# Reading an antibody interface with an ArsR family regulator

The target is an ArsR family transcriptional regulator: MSASEPLRQETNERGTWDDVRDLPPSAKLVAKVLEYNDTMTQQQLADETLLPSRTVRYALNRLDEENVIDSRFSFSDARKRLYSLDIQS

The starting binder is an antibody Fv: VH: QVQLVQSGAEVKKPGASVKVSCKASGYTSTDNDYHWVRQAPGQGLEWMGRIRYETGKTKYAPRLQDRVTMTRDTSTSTVYMELSSLRSEDTAVYYCARDSEGEKGILVYWGQGTTVTVSS VL: DVVMTQSPLSLPVTLGQPASISCKSSQSVYSKRFGNFLNWFQQRPGQSPRRLIYEASKRASGVPDRFSGSGSGTDFTLKISRVEAEDVGVYYCMQDLHTPPTFGQGTRLEIK

Numbering runs sequentially along each chain and follows no antibody scheme. All structures and changes in binding described here come from computation, not measurement.

At the starting site, heavy-chain D31 and D33 form salt bridges with target R81, while heavy-chain R50, K57 and K59 pair with target D70, D64 and D86, respectively. Light-chain F34 and F37 rest against target T39 and L82. Each trial mutates the parent sequence, meaning the best design so far.

## Trial 1: heavy-chain R52→E/K59→F

Once R52→E/K59→F is introduced, the Fv is predicted to bind far more weakly. In CDR-H2, R52 hydrogen-bonds to target S71, and K59 pairs with target D86. The variant cannot be placed reliably, so blaming the loss of positive charge near target acids is only an inference. The parent sequence stands.

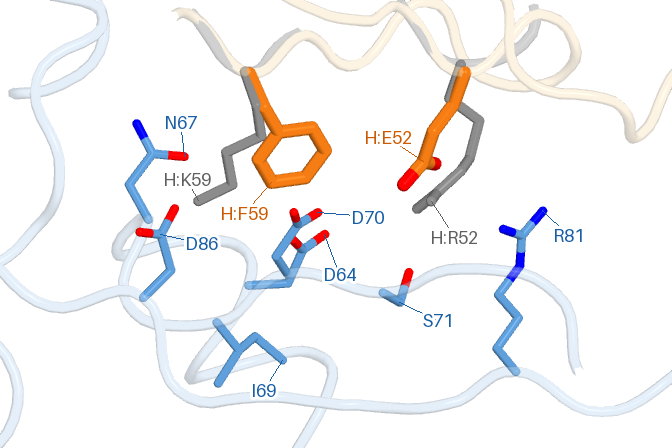
Heavy-chain R52→E/K59→F is laid onto the earlier pose, with old side chains gray, new ones orange and target residues, including S71 and D86, blue. These views use one predicted model apiece and draw its polar contacts as dashes; the text follows the consensus of the predictions, so the two can differ.

## Trial 2: heavy-chain E103→V

Against the parent sequence, E103→V is predicted to be about equivalent. This CDR-H3 glutamate only grazes target F75, and valine only grazes target A78, so little seems to be at stake. The mutation is not kept.

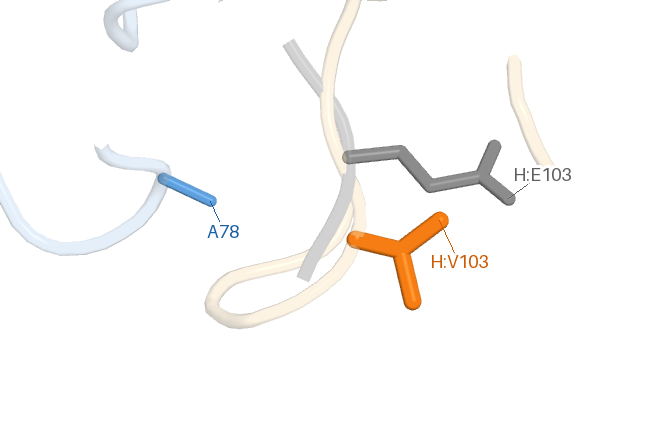
Heavy-chain E103→V appears near target A78, with the old binder laid onto the new pose.

## Trial 3: heavy-chain N32→A/T58→A/I106→L

When N32→A/T58→A/I106→L is applied, binding is expected to strengthen. In CDR-H3, I106 has no stable target contact, whereas leucine packs against target R72, which also gains a salt bridge to light-chain D96. Heavy-chain positions 32 and 58 remain marginal. Leucine's shape may fit better, but its contribution is not isolated. All three mutations carry forward.

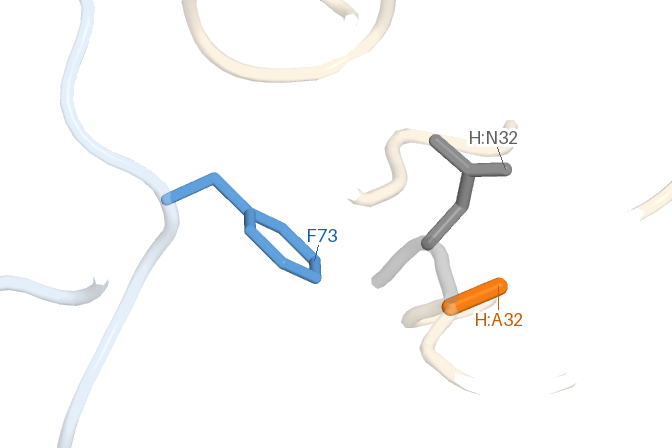
Heavy-chain N32→A is shown beside target F73.

## Trial 4: heavy-chain K57→H

For predicted binding, K57→H is beneficial. The CDR-H2 lysine forms a salt bridge with target D64 and a hydrogen bond to target N67. Histidine gives these up, but hydrogen-bonds to D64 and adds packing against target E65, while heavy-chain K59 takes over the bond to N67. The gain may lie in this rearranged network. H57 joins the parent sequence.

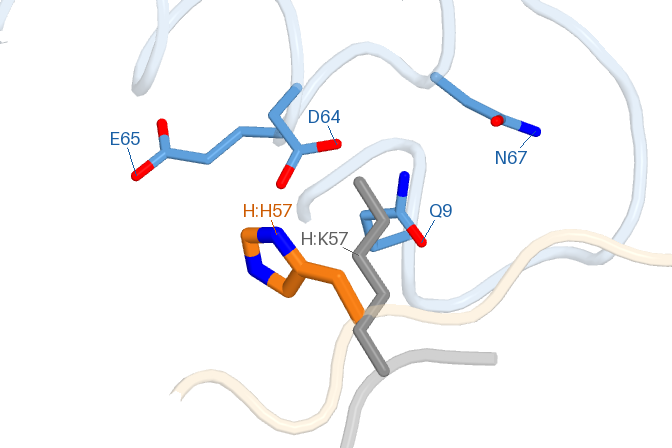
Heavy-chain K57→H is shown with target Q9, D64, E65 and N67.

## Trial 5: heavy-chain K59→R

The K59→R change hurts predicted binding severely. Arginine keeps the salt bridge to target D86, but loses lysine's hydrogen bond to target N67 and its packing on target D70 and D86. Charge alone seems insufficient, perhaps because the broad guanidinium group fits poorly. K59 stays.

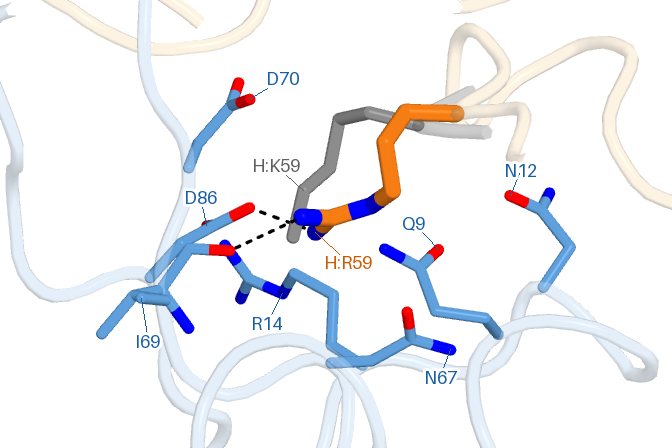
Heavy-chain K59→R is shown with target N67, I69, D70 and D86.

## Trial 6: light-chain F34→Q

With F34→Q in place, the Fv becomes a weaker binder in the model. The CDR-L1 phenylalanine covers target T39, T41 and L82. Glutamine gains a hydrogen bond to target Q44 but lets go of T41, and the polar contact probably cannot replace the ring's packing. F34 stays.

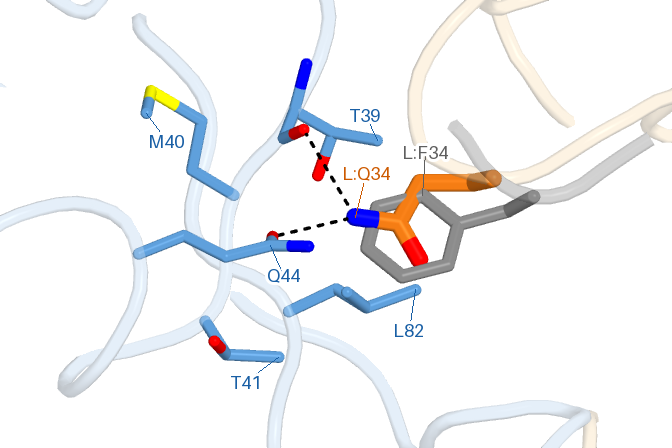
Light-chain F34→Q is shown with target T39, T41, Q44 and L82.

## Trial 7: heavy-chain R52→S/H57→K

Compared with the parent sequence, R52→S/H57→K is computed to be worse. R52 lies against target R81 despite their like charges, whereas the short serine hardly reaches it. K57 restores its salt bridge to target D64, but heavy-chain D31 loses its own to R81. Since H57→K undoes an earlier gain, either mutation could contribute. Neither is kept.

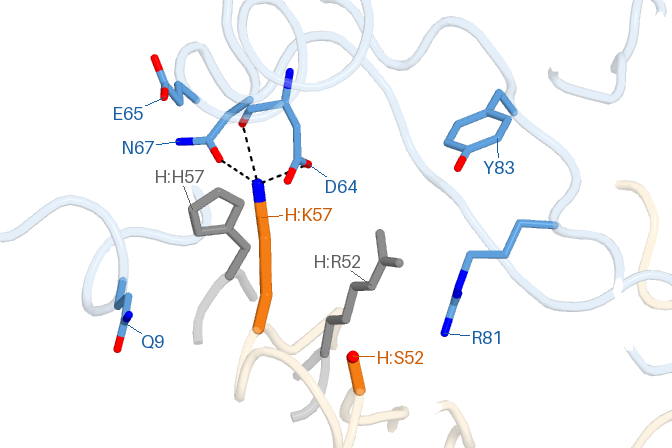
Heavy-chain R52→S/H57→K is shown with target D64, N67 and R81.

## Trial 8: heavy-chain H57→K and light-chain R33→K/F37→M

When H57→K/R33→K/F37→M is applied, binding is expected to weaken. Light-chain K33 loses arginine's hydrogen bond to target N37 and packing on target M40. Light-chain F37 contacts target T39, R72, F75 and L82, whereas methionine merely brushes R72. Heavy-chain K57 again pairs with target D64, and the pose moves. Thinner CDR-L1 packing is one plausible cause. The set is discarded.

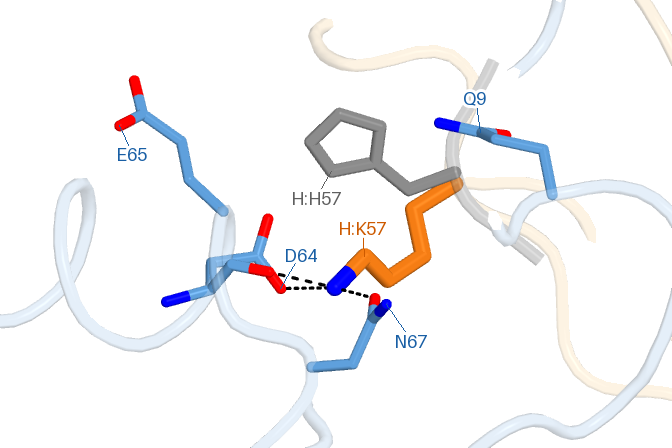
Heavy-chain H57→K is shown with target Q9, D64, E65 and N67.

## Trial 9: heavy-chain A32→S/D33→G and light-chain L97→D

For modelled binding, A32→S/D33→G/L97→D is very harmful. Glycine removes the salt bridge from heavy-chain D33 to target R81, while heavy-chain position 32 stays peripheral. In CDR-L3, aspartate loses leucine's packing against target D38 and T39, and might be repelled by D38. Either loss could matter, and the parent sequence is retained.

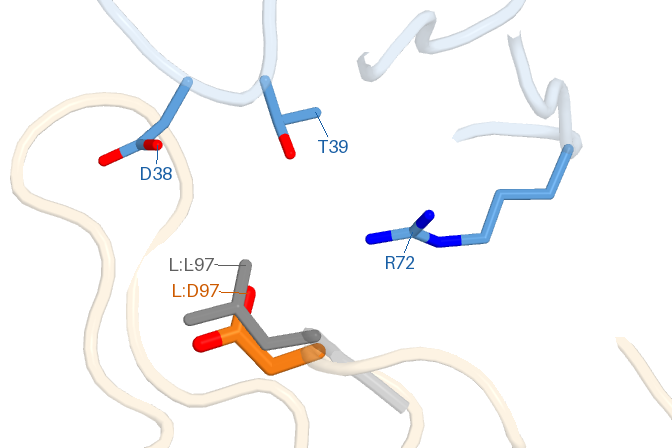
Light-chain L97→D is shown with target D38, T39 and R72.

## Trial 10: heavy-chain A58→T/D99→L

The A58→T/D99→L change helps predicted binding. In CDR-H3, D99 scarcely meets target F73, whereas leucine packs against both F73 and F75. A nonpolar side chain plausibly suits these rings better than a carboxylate, which is costly to bury. The restored T58 hydrogen-bonds to target N12.

The pose also shifts: heavy-chain H35 reaches target F75, and heavy-chain D33 bonds to the backbone of target F73. Neither mutation can take sole credit, and both carry forward.

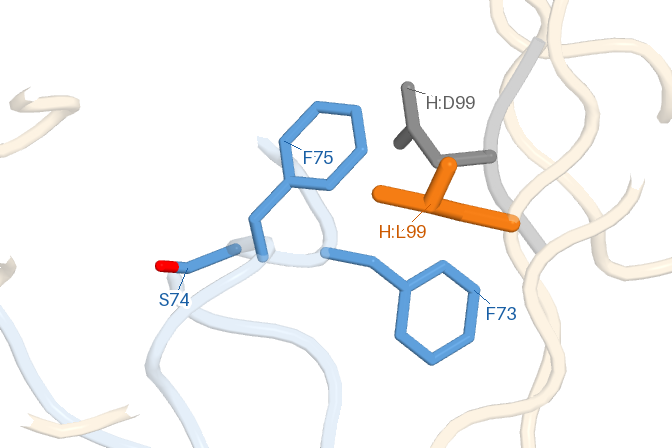
Heavy-chain D99→L is shown with target F73, S74 and F75.

## Trial 11: heavy-chain H57→K

Once H57→K is introduced, predicted binding is neither tighter nor weaker. Histidine now offers just a hydrogen bond to target D64, while lysine forms a salt bridge there and bonds to target N67. Histidine's earlier advantage may depend on packing that is absent from this pose. H57 remains.

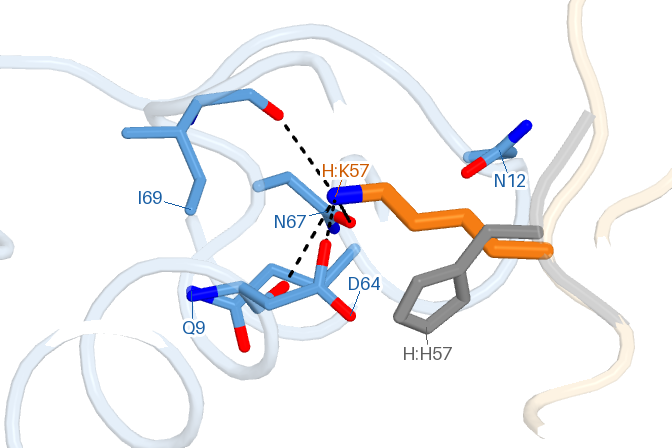
Heavy-chain H57→K is shown near target D64 and N67.

## Trial 12: heavy-chain T55→K

Relative to the parent sequence, T55→K is computed to be about equal. The CDR-H2 threonine hardly reaches target D64, whereas lysine forms a salt bridge to it and a hydrogen bond to target N61. The cost of shedding water, or heavy-chain L106's lost packing on target R79, may offset these gains. T55 stays.

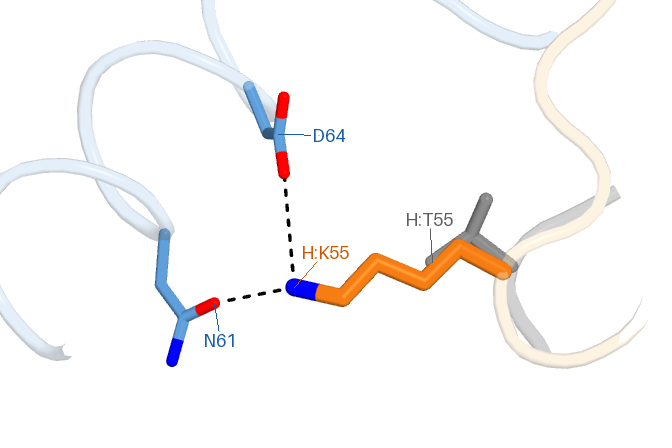
Heavy-chain T55→K is shown with target N61 and D64.

## Trial 13: heavy-chain R52→T and light-chain N39→E

When R52→T/N39→E is applied, binding is expected to weaken sharply. Heavy-chain T52 loses arginine's hydrogen bond to target S71 and most of its contact with target R81. Light-chain N39 bonds to the side chain and backbone of target S76, but glutamate keeps only the packing on target F75, perhaps because it lacks the amide's hydrogen-bond donor. The effects cannot be separated, and both mutations are dropped.

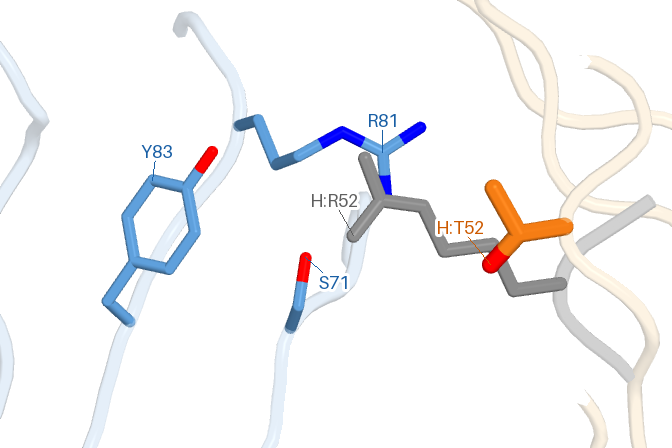
Heavy-chain R52→T is shown with target S71, R81 and Y83.

## Trial 14: light-chain R33→W/F34→R

For predicted binding, R33→W/F34→R is inconsequential. Tryptophan keeps a hydrogen bond to target N37 and extends its packing to target E48. Arginine gives up phenylalanine's packing on target T39, M40 and Q44, but pairs with target D77. Gains and losses may cancel, and the parent sequence stands.

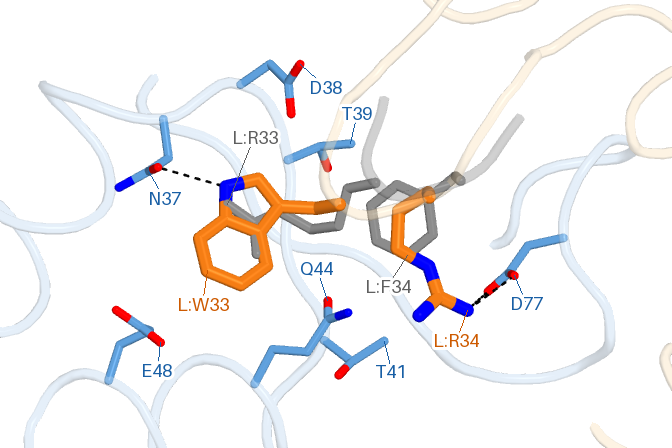
Light-chain R33→W/F34→R is shown with target N37, Q44, E48 and D77.

## Trial 15: heavy-chain K59→N and light-chain F37→Y/E55→Q

The K59→N/F37→Y/E55→Q change hurts modelled binding. Heavy-chain N59 loses the salt bridge to target D86, and light-chain Y37 keeps contact with target S76 but not S74 or L82. Light-chain Q55, in CDR-L2, gains a hydrogen bond to the S76 backbone, apparently too little to compensate. None is kept.

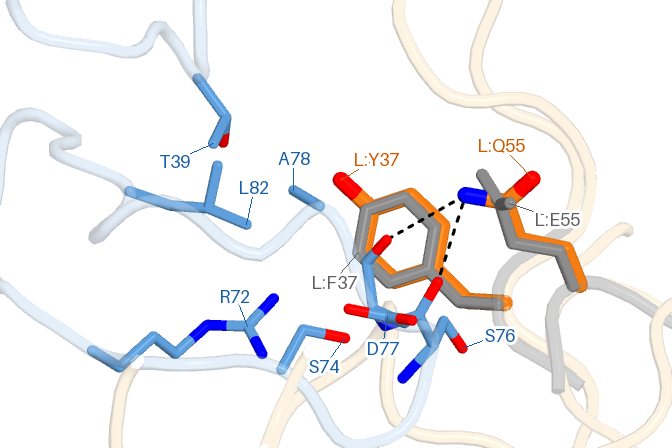
Light-chain F37→Y/E55→Q is shown with target S74, S76 and L82.

## Trial 16: heavy-chain R52→Q and light-chain Y54→H/D96→W

With R52→Q/Y54→H/D96→W introduced, the Fv is predicted to be a far weaker binder. Heavy-chain Q52 only skims arginine's partners, target S71 and R81. Light-chain W96 trades aspartate's hydrogen bonds to target S74 and the F75 backbone for packing on target R72 and F75. Light-chain H54 exchanges packing on target S76 for a bond to the F75 backbone. The lost polar contacts may outweigh the added packing, though no mutation is isolated. The set is discarded.

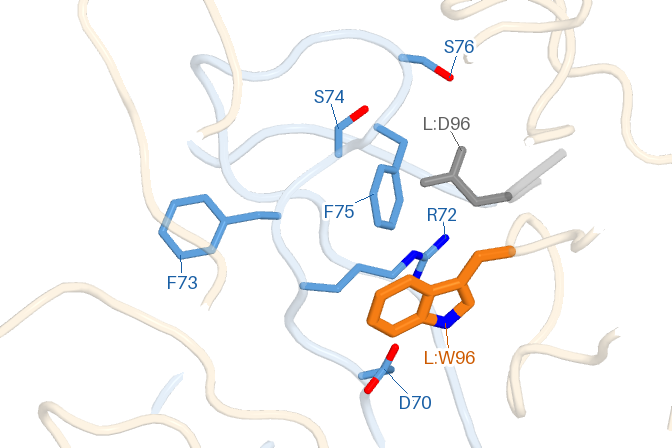
Light-chain D96→W is shown with target R72, S74 and F75.

## Trial 17: light-chain Y54→T

Against the parent sequence, Y54→T is predicted to be roughly equivalent. This framework tyrosine rests on target S76. Threonine keeps that contact and adds target D77, suggesting that the ring is dispensable. The mutation is not adopted.

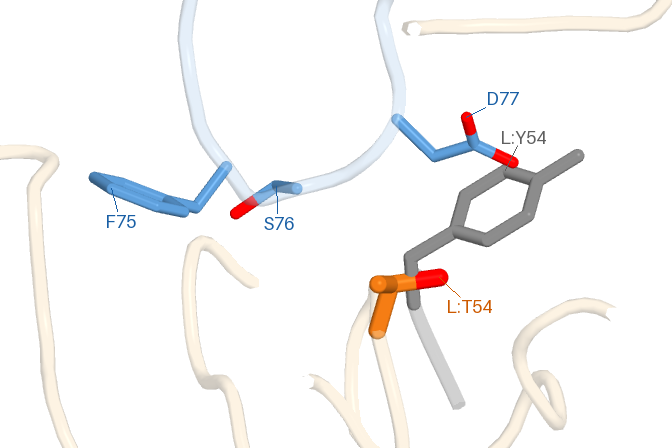
Light-chain Y54→T is shown with target F75, S76 and D77.

## Heavy-chain N32→A/K57→H/D99→L/I106→L

The overall best design comes from trial 10 and is predicted to bind far better than the start. Its light chain is unchanged.

Its sequence is: VH: QVQLVQSGAEVKKPGASVKVSCKASGYTSTDADYHWVRQAPGQGLEWMGRIRYETGHTKYAPRLQDRVTMTRDTSTSTVYMELSSLRSEDTAVYYCARLSEGEKGLLVYWGQGTTVTVSS VL: DVVMTQSPLSLPVTLGQPASISCKSSQSVYSKRFGNFLNWFQQRPGQSPRRLIYEASKRASGVPDRFSGSGSGTDFTLKISRVEAEDVGVYYCMQDLHTPPTFGQGTRLEIK

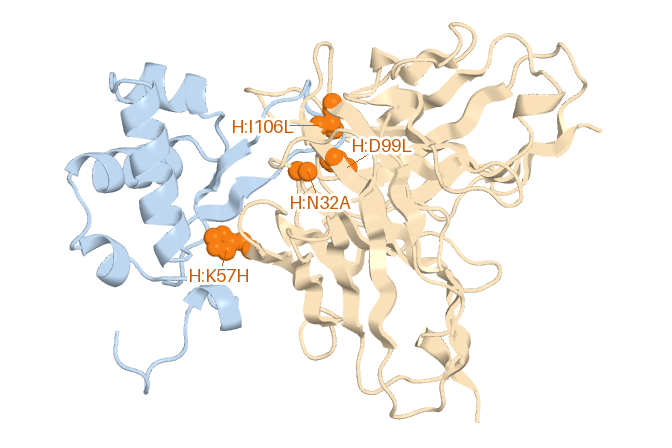
The whole complex shows the target in pale blue, the binder in pale orange and side chains that differ from the start as orange spheres.

## What this target wants from a binder

The predictions favor nonpolar packing around target F73 and F75, supplied in part by heavy-chain L99 and L106, although both arrive alongside other mutations. Short polar side chains, light-chain N39 and D96, hydrogen-bond along target S74 to S76. Aromatic light-chain F34 and F37 cover the patch around target L82.

The favored designs also match charges: heavy-chain D31 and D33 face target R81, heavy-chain R50 faces target D70, and heavy-chain K59 faces target D86. They keep heavy-chain R52 against target S71 and R81 despite the like charge. Every variant replacing it fares worse, though each carries other mutations too.

The clearest changes to avoid are heavy-chain K59→R and light-chain F34→Q, each predicted to weaken binding on its own. Combined mutations also argue for caution at heavy-chain D33 and light-chain F37, N39, D96 and L97. Heavy-chain positions 55 and 103, light-chain position 54 and, in the final pose, heavy-chain position 57 tolerate the single substitutions tried, but an added contact there does not by itself improve predicted binding.